Client: My target is a bacterial addiction module antidote protein of the HigA family: MSLMHNPPHPGEVLRDWLEGHTTTEAAKKLGVARVTLSRILNGSAGISAEMDLRLSQALGTTPGFWVRMQAERDLAEAKKSFRIKVKKIIPAAARVTEAA

The starting nanobody is: QVQLVESGGGLVQAGGSLRLSCAASGSTSSIRQVGWYRQAPGKQRELVAAILGRSLTVYADSVKGRFTISRGNAKNTVYLQMNSLSVEDTAVYYCAAARLVSFDYIPDPAFYDYWGQGTQVTVSS

This is the structural model for those sequences.
């Protein structure tokens, strides 16, 4: 079962979850500079592991929630345009024959 | 302590619609994630839809486009609007709630702290 077919943009989710709170207020409670939070909300910066842990405490998410959402979104976006063929570095057939 | 009560189940003809309700009582401010599950006879309980935190929704592929999960105005009630029902949708539907929001455990029943008793949905052909 695929639950995250089109993963959302984490900055958009966070902006929605912070509705009713100013960026300045939220940044203060998170213990970060306002500009740091603003860049995440606008999509200009990603969510670091440390920020994920801060958001975990502030919003009641399990550790990794935000970084996992970000990774899934980035992979999904890359798949839309990735057309490069890449050669194998580890030839699976040769390794299987050797192990047998 | 949280208690969940489902309602709105019943008998409906294929192609019809039902709206299920999940009413929460008790320490409801602790609820961060709500999911709807279903279990057909002889099958394992499976996630149908979930609402994560304030408004992020996810759906099982089998119901996407037909079912909609939403919150009521009072925030203590979660709805599942079920349209275009078929016999494959026949199951007991359960509401479940968790005190944390998780990306990795959305479908895992063990993640949810609270469960309702379930409401039967039967779709006749």
């Amino acid at each position: 079962m695929s639950l995250m077919h089109n993963p959302p943009h984490p900055g958009e989710v966070l902006r929605d979850w912070l509705e009713g709170h100013t960026t300045t207020e939220a940044a203060k409670k998170l213990g970060v500079a306002r500009v740091t939070l603003s860049r995440i909300l606008n999509g200009s910066a990603g969510i670091s592991a440390e920020m994920d842990l801060r958001l975990s405490q502030a919003l009641g998410t399990t550790p990794g929630f935000w970084v996992r959402m970000q990774a899934e979104r980035d992979l999904a976006e890359a798949k839309k345009s990735f057309r490069i063929k890449v050669k194998k570095i580890i030839p699976a057939a040769a390794r299987v024959t050797e192990a047998a | 302590q949280v208690q969940l009560v489902e309602s709105g189940g019943g008998l409906v003809q294929a192609g019809g619609s039902l709206r299920l309700s999940c009413a929460a009582s008790g320490s409801t401010s602790s609820i961060r994630q709500v999911g709807w599950y279903r279990q057909a006879p002889g099958k394992q309980r499976e996630l149908v839809a979930a609402i994560l935190g304030r408004s992020l929704t996810v759906y099982a592929d089998s119901v996407k486009g037909r079912f909609t999960i939403s919150r009521g105005n009072a925030k203590n009630t979660v709805y599942l609007q079920m349209n275009s029902l078929s016999v494959e949708d026949t199951a007991v539907y359960y509401c479940a709630a968790a005190r944390l929001v998780s990306f990795d455990y959305i479908p895992d029943p063990a993640f949810y702290d609270y469960w309702g008793q379930g409401t039967q949905v039967t779709v006749s052909s």

How does it sit?

Consultant: All structures and outcomes here are computed predictions, so real binding may differ. Numbering runs sequentially along each chain, without an antibody scheme. In the binder's CDR3, V101 lies against target W17 and F65, F103 covers a neighbouring patch, and D104 pairs with target R68. In CDR2, R54 and S55 meet the target's acidic D16 and E19 region. This design is our baseline until a step improves on it.

Client: The first step combines R54K and V101T. R54 touches target D16 and W17 and forms a salt bridge with E19; V101 touches target W17, T61 and F65. Does the pair do anything to predicted binding?

Consultant: Yes, it is predicted to weaken it. No reliable pose emerges. Lysine keeps the charge, while threonine puts a hydroxyl among aromatic rings, but this step cannot separate their effects.

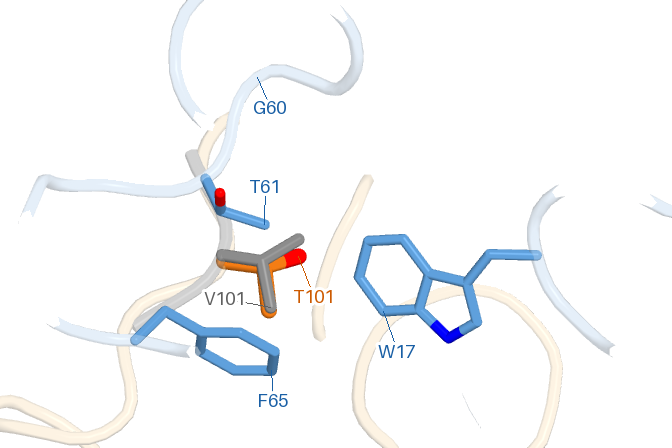
V101T beside target W17, T61 and F65, with the old side chain gray, the new one orange and target residues blue. The close-ups each come from a single predicted structure, whose polar contacts are dashed; a bond that most other predictions lack is treated as absent in the text.

Client: Binder G53 only grazes target W17. Should G53E count as a predicted gain of binding?

Consultant: No, it is expected to lose binding. Its placement is uncertain; the loop may need glycine's small size or backbone freedom.

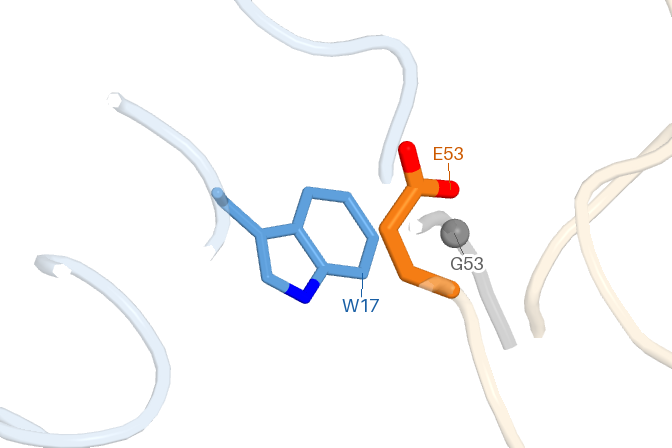
G53E beside target W17.

Client: Binder F103 rests against target M4, F65, R68 and E72. Does F103S make a better or worse predicted binder?

Consultant: A far better one in the model, and it becomes the baseline. S103 hydrogen-bonds to target T62 and the backbone of P63, while its own backbone bonds to target T62 and R68. Binder Y105 also settles against target F65 and R68. Some contacts from binder L47, L52 and S102 disappear, but the small serine probably lets CDR3 lie closer and makes room for Y105.

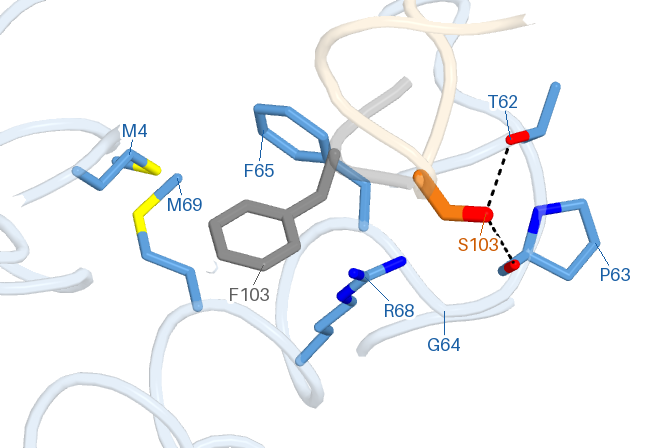
F103S with target T62, P63, G64, F65 and R68.

Client: Next come L52F and Y105T. L52 brushes target W17 and F65; Y105 contacts target M4, F65, R68 and M69. Does modelled binding change?

Consultant: Yes, it weakens greatly in the model, with no dependable pose. Losing the tyrosine ring could empty that patch, though added bulk at binder position 52 may also matter.

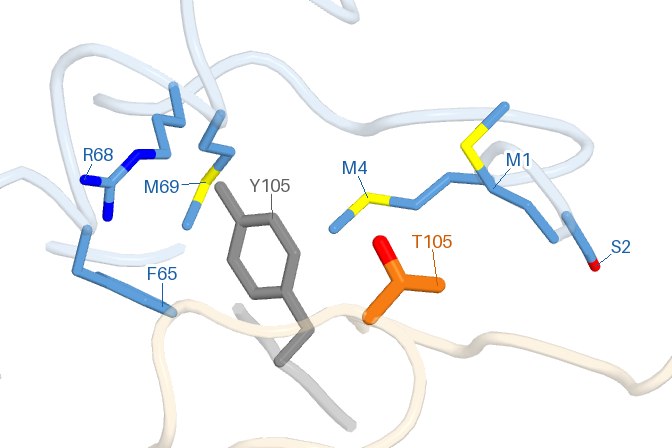
Y105T with target M4, F65, R68 and M69.

Client: Is G53L, at the glycine skimming target W17, a predicted gain?

Consultant: No, a large predicted loss, and the complex is unresolved. Both an acidic and a hydrophobic replacement fare worse, suggesting a problem of space or backbone shape.

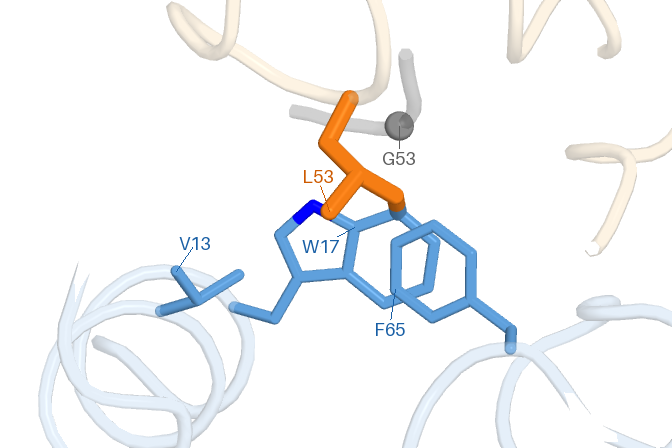
G53L with target V13, W17 and F65.

Client: Binder L100 lies against target G60 and T62, and D104 forms a salt bridge with target R68. Is L100R with D104E predicted to be better or worse?

Consultant: Much worse, with no trustworthy placement. Arginine adds charge at a packing contact, and glutamate's extra length could misalign the bridge. Either might be responsible.

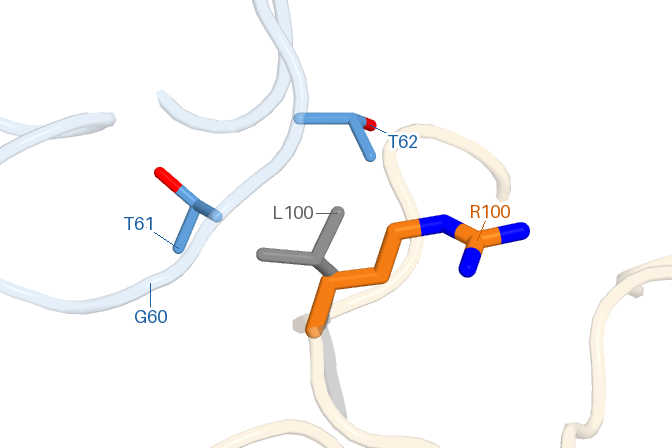
L100R laid onto the earlier design's pose, with target G60, T61 and T62.

Client: L100E changes that same leucine, and Y105L replaces the ring against target F65, R68 and M69. Together, do they affect predicted binding?

Consultant: Yes, they are expected to weaken it sharply. There is no firm pose to explain why, so the added charge and the missing ring both remain suspects.

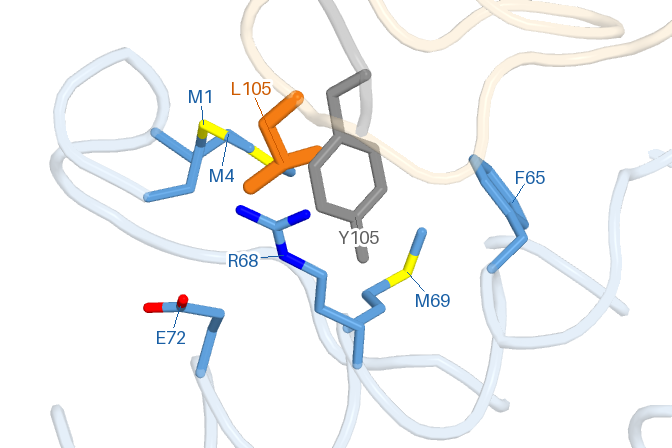
Y105L laid onto the earlier design's pose, with target F65, R68 and M69.

Client: What about V101T alone? Besides touching target W17 and F65, V101 makes backbone hydrogen bonds with target G60 and T62. Does the model show a gain?

Consultant: No, it predicts a severe loss and cannot place the binder confidently. Threonine is nearly valine's shape, so the likely cost is burying a hydroxyl against nonpolar rings.

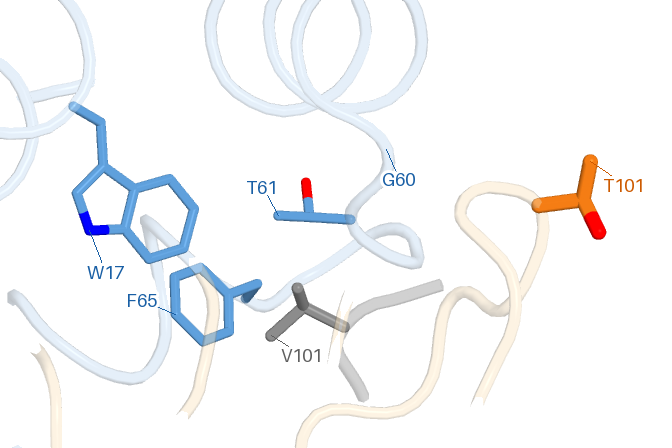
V101T laid onto the earlier design's pose, with target W17, T61 and F65.

Client: Now R54K with Y105F. R54 bridges to target E19, and Y105 hydrogen-bonds to the backbone of target F65 and M69. A better or worse predicted binder?

Consultant: A better one by prediction, and both mutations join the baseline. K54 keeps the bridge and adds a hydrogen bond to the backbone of target D16. F105 gives up tyrosine's hydrogen bonds but sits against target L3, F65, R68 and M69. The hydroxyl seems dispensable, although neither mutation can be credited alone.

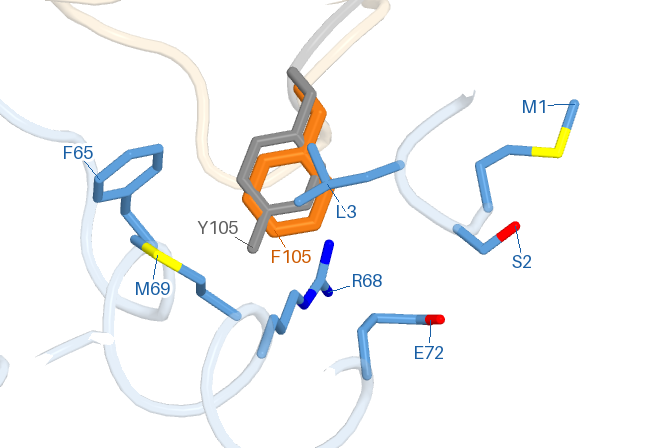
Y105F with target L3, F65, R68 and M69.

Client: Does F105I, replacing the ring among those four target residues, do anything to computed binding?

Consultant: Yes, computed binding falls steeply, leaving no convincing pose. Isoleucine is hydrophobic too, but its branched shape probably cannot reproduce a broad, flat contact.

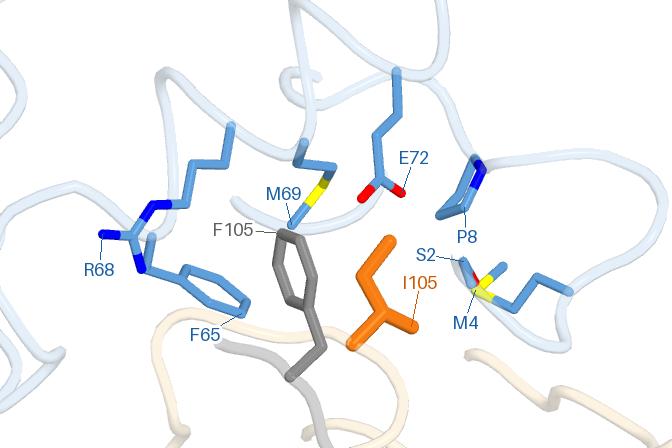
F105I with target F65, R68 and M69.

Client: Should F105R, at the same ring beside target F65 and R68, be considered a predicted gain?

Consultant: No, it loses heavily in the model. R105 forms a salt bridge with target E72, but the ring's packing is gone. One charge pair apparently cannot replace that nonpolar surface.

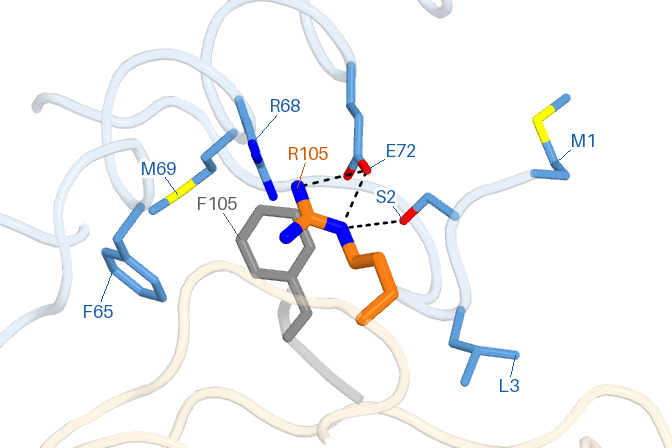
F105R with target F65, R68, M69 and E72.

Client: Binder S103 hydrogen-bonds to target T62, P63 and R68, while F105 leans on target F65 and M69. Is S103G with F105L expected to bind better or worse?

Consultant: Far worse, by prediction, and its position is unclear. Glycine removes the bonding hydroxyl and may loosen the loop, while leucine removes the ring. Their shares are unknown.

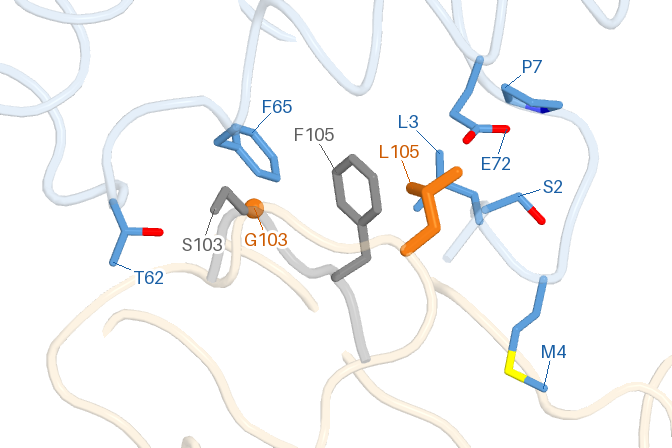
S103G and F105L laid onto the earlier design's pose, with target L3, T62 and F65.

Client: V101H changes the valine tucked against target W17, T61 and F65. Any effect on predicted binding?

Consultant: Yes, a large predicted weakening, without a settled pose. Histidine is bigger and more polar. Together with threonine, it suggests this site favors a compact, nonpolar side chain.

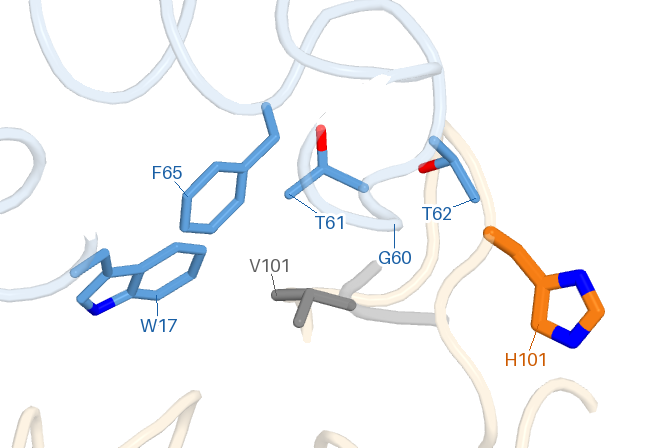
V101H laid onto the earlier design's pose, with target W17, T61 and F65.

Client: Is F105L alone a predicted gain, where the ring meets target L3, F65, R68 and M69?

Consultant: No, modelled binding drops a long way, and no clear arrangement appears. Leucine is costly even with binder S103 intact, so hydrophobicity alone seems insufficient here.

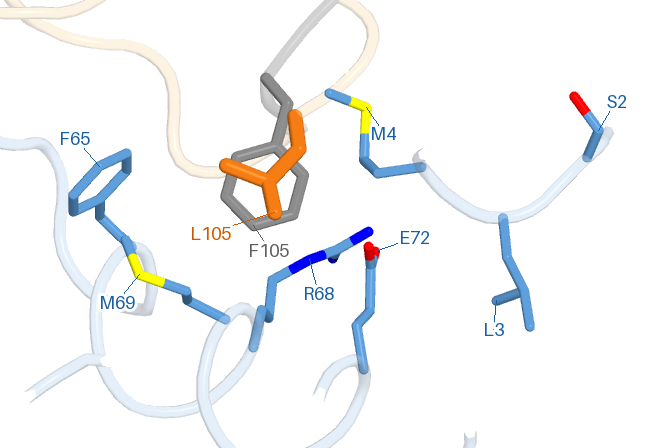
F105L with target L3, F65, R68 and M69.

Client: Binder S55 hydrogen-bonds to target D16, and S103 nestles against target G64 and F65 while bonding to T62. Is S55K with S103T better or worse in the model?

Consultant: Much worse, with contacts too uncertain to read. Threonine's extra methyl may crowd a close fit, or the long lysine may forfeit serine's short hydrogen bond.

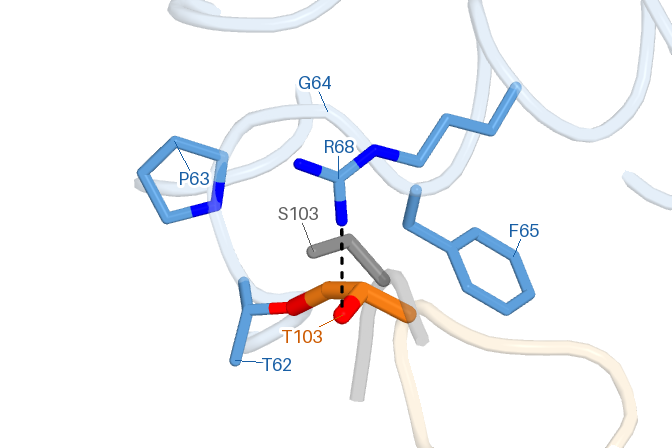
S103T with target T62, P63, G64 and F65.

Client: Does S103Y, replacing the serine bonded to target T62 and P63, alter predicted binding?

Consultant: Yes, it is predicted to weaken it greatly. Y103 touches target M4, F65, R68, M69 and E72, much as the original phenylalanine does. Serine's hydrogen bonds vanish, and binder F105 loses target L3, F65 and R68. The two rings appear to compete for one patch.

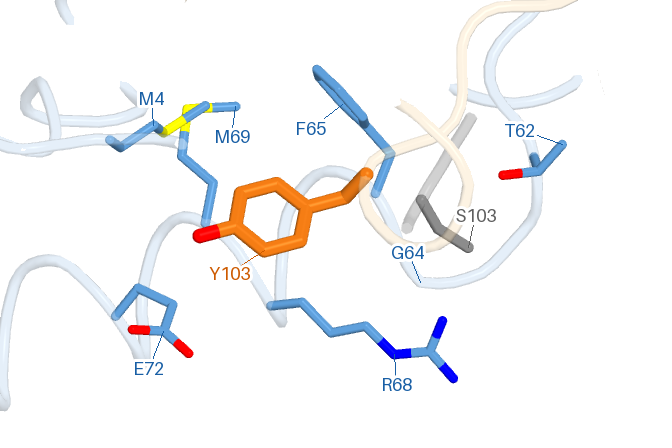
S103Y with target M4, F65, R68, M69 and E72.

Client: Take G53R with D104E. G53 lightly touches target W17, and D104 pairs with target R68. Is that a predicted gain?

Consultant: No, a major predicted loss, and the binder shifts. R53 forms salt bridges with target D16 and E19, but E104 lacks the bridge to target R68. Binder K54 loses its hold on target W17 and the D16 backbone, and binder L100 leaves target G60. The new charge pairs seem to come at the expense of the wider fit.

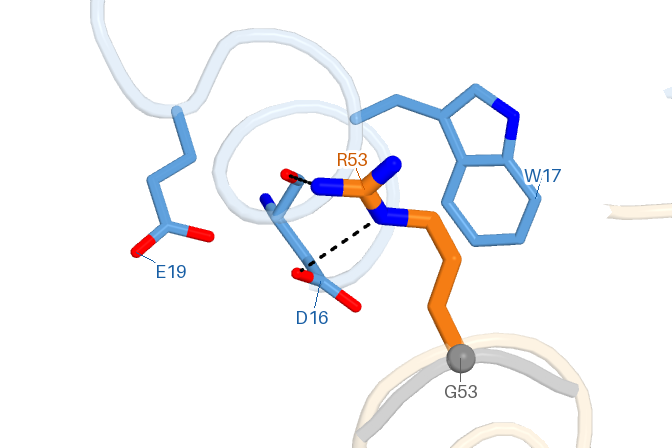
G53R with target D16, W17 and E19, the old binder laid onto the new pose.

Client: G53K and V58T change residues that just brush target W17 and L3, respectively. A better or worse predicted binder?

Consultant: A far worse one in the model, with no secure pose. That fits the other replacements of this glycine, although V58T could contribute.

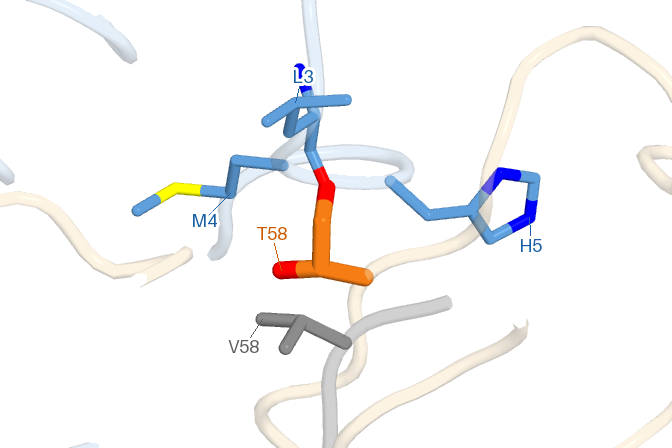
V58T with target L3, M4 and H5.

Client: Binder Y59 has no consistent target contact, whereas F105 meets target L3, F65, R68 and M69. Do Y59R and F105I together change expected binding?

Consultant: Yes, expected binding is much weaker, and the pose is undetermined. F105I alone has a large cost, which Y59R evidently does not undo.

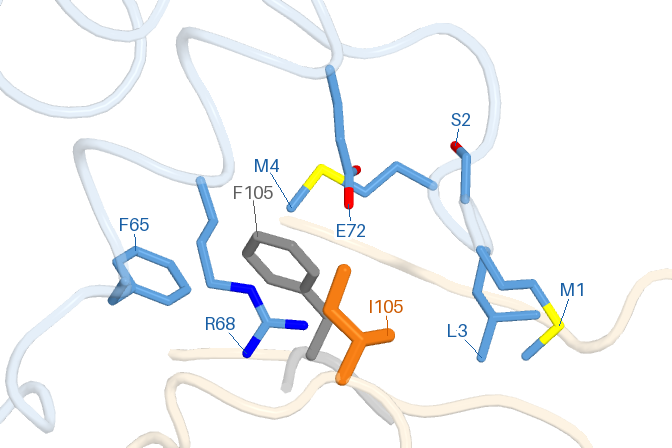
F105I with target L3, F65 and R68.

Client: Which design comes out best overall?

Consultant: The baseline carrying R54K, F103S and Y105F: QVQLVESGGGLVQAGGSLRLSCAASGSTSSIRQVGWYRQAPGKQRELVAAILGKSLTVYADSVKGRFTISRGNAKNTVYLQMNSLSVEDTAVYYCAAARLVSSDFIPDPAFYDYWGQGTQVTVSS

It is predicted to bind far better than the start, with moderate confidence in the modelled interface.

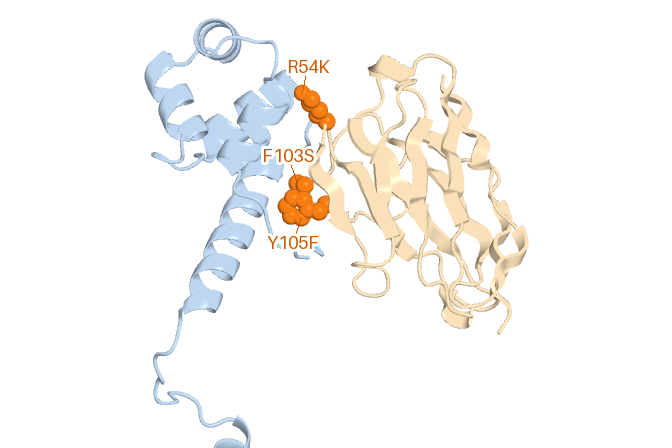
The whole final complex, with the target pale blue, the binder pale orange and the side chains from R54K, F103S and Y105F as orange spheres.

Client: What does this target want from a binder?

Consultant: The predictions favor a CDR3 lying close along target G60 to M69. Binder position 101 suits a compact, nonpolar valine against target W17 and F65, with backbone hydrogen bonds alongside. Position 103 suits serine, the only mutation that improves the design on its own, probably by bonding to the target's loop while leaving room for an aromatic ring at binder position 105. That ring, phenylalanine or tyrosine, covers target F65, R68 and M69.

Around this core, the favored design keeps L100 against target G60 and T62, D104 paired with target R68, and K54 and S55 facing target E19 and D16. Those preferences are less certain, because these positions change only alongside others.

The predictions argue against replacing binder G53, putting polar groups at 101, placing a ring at 103 or removing the ring at 105. They also discourage trading established packing for a new salt bridge.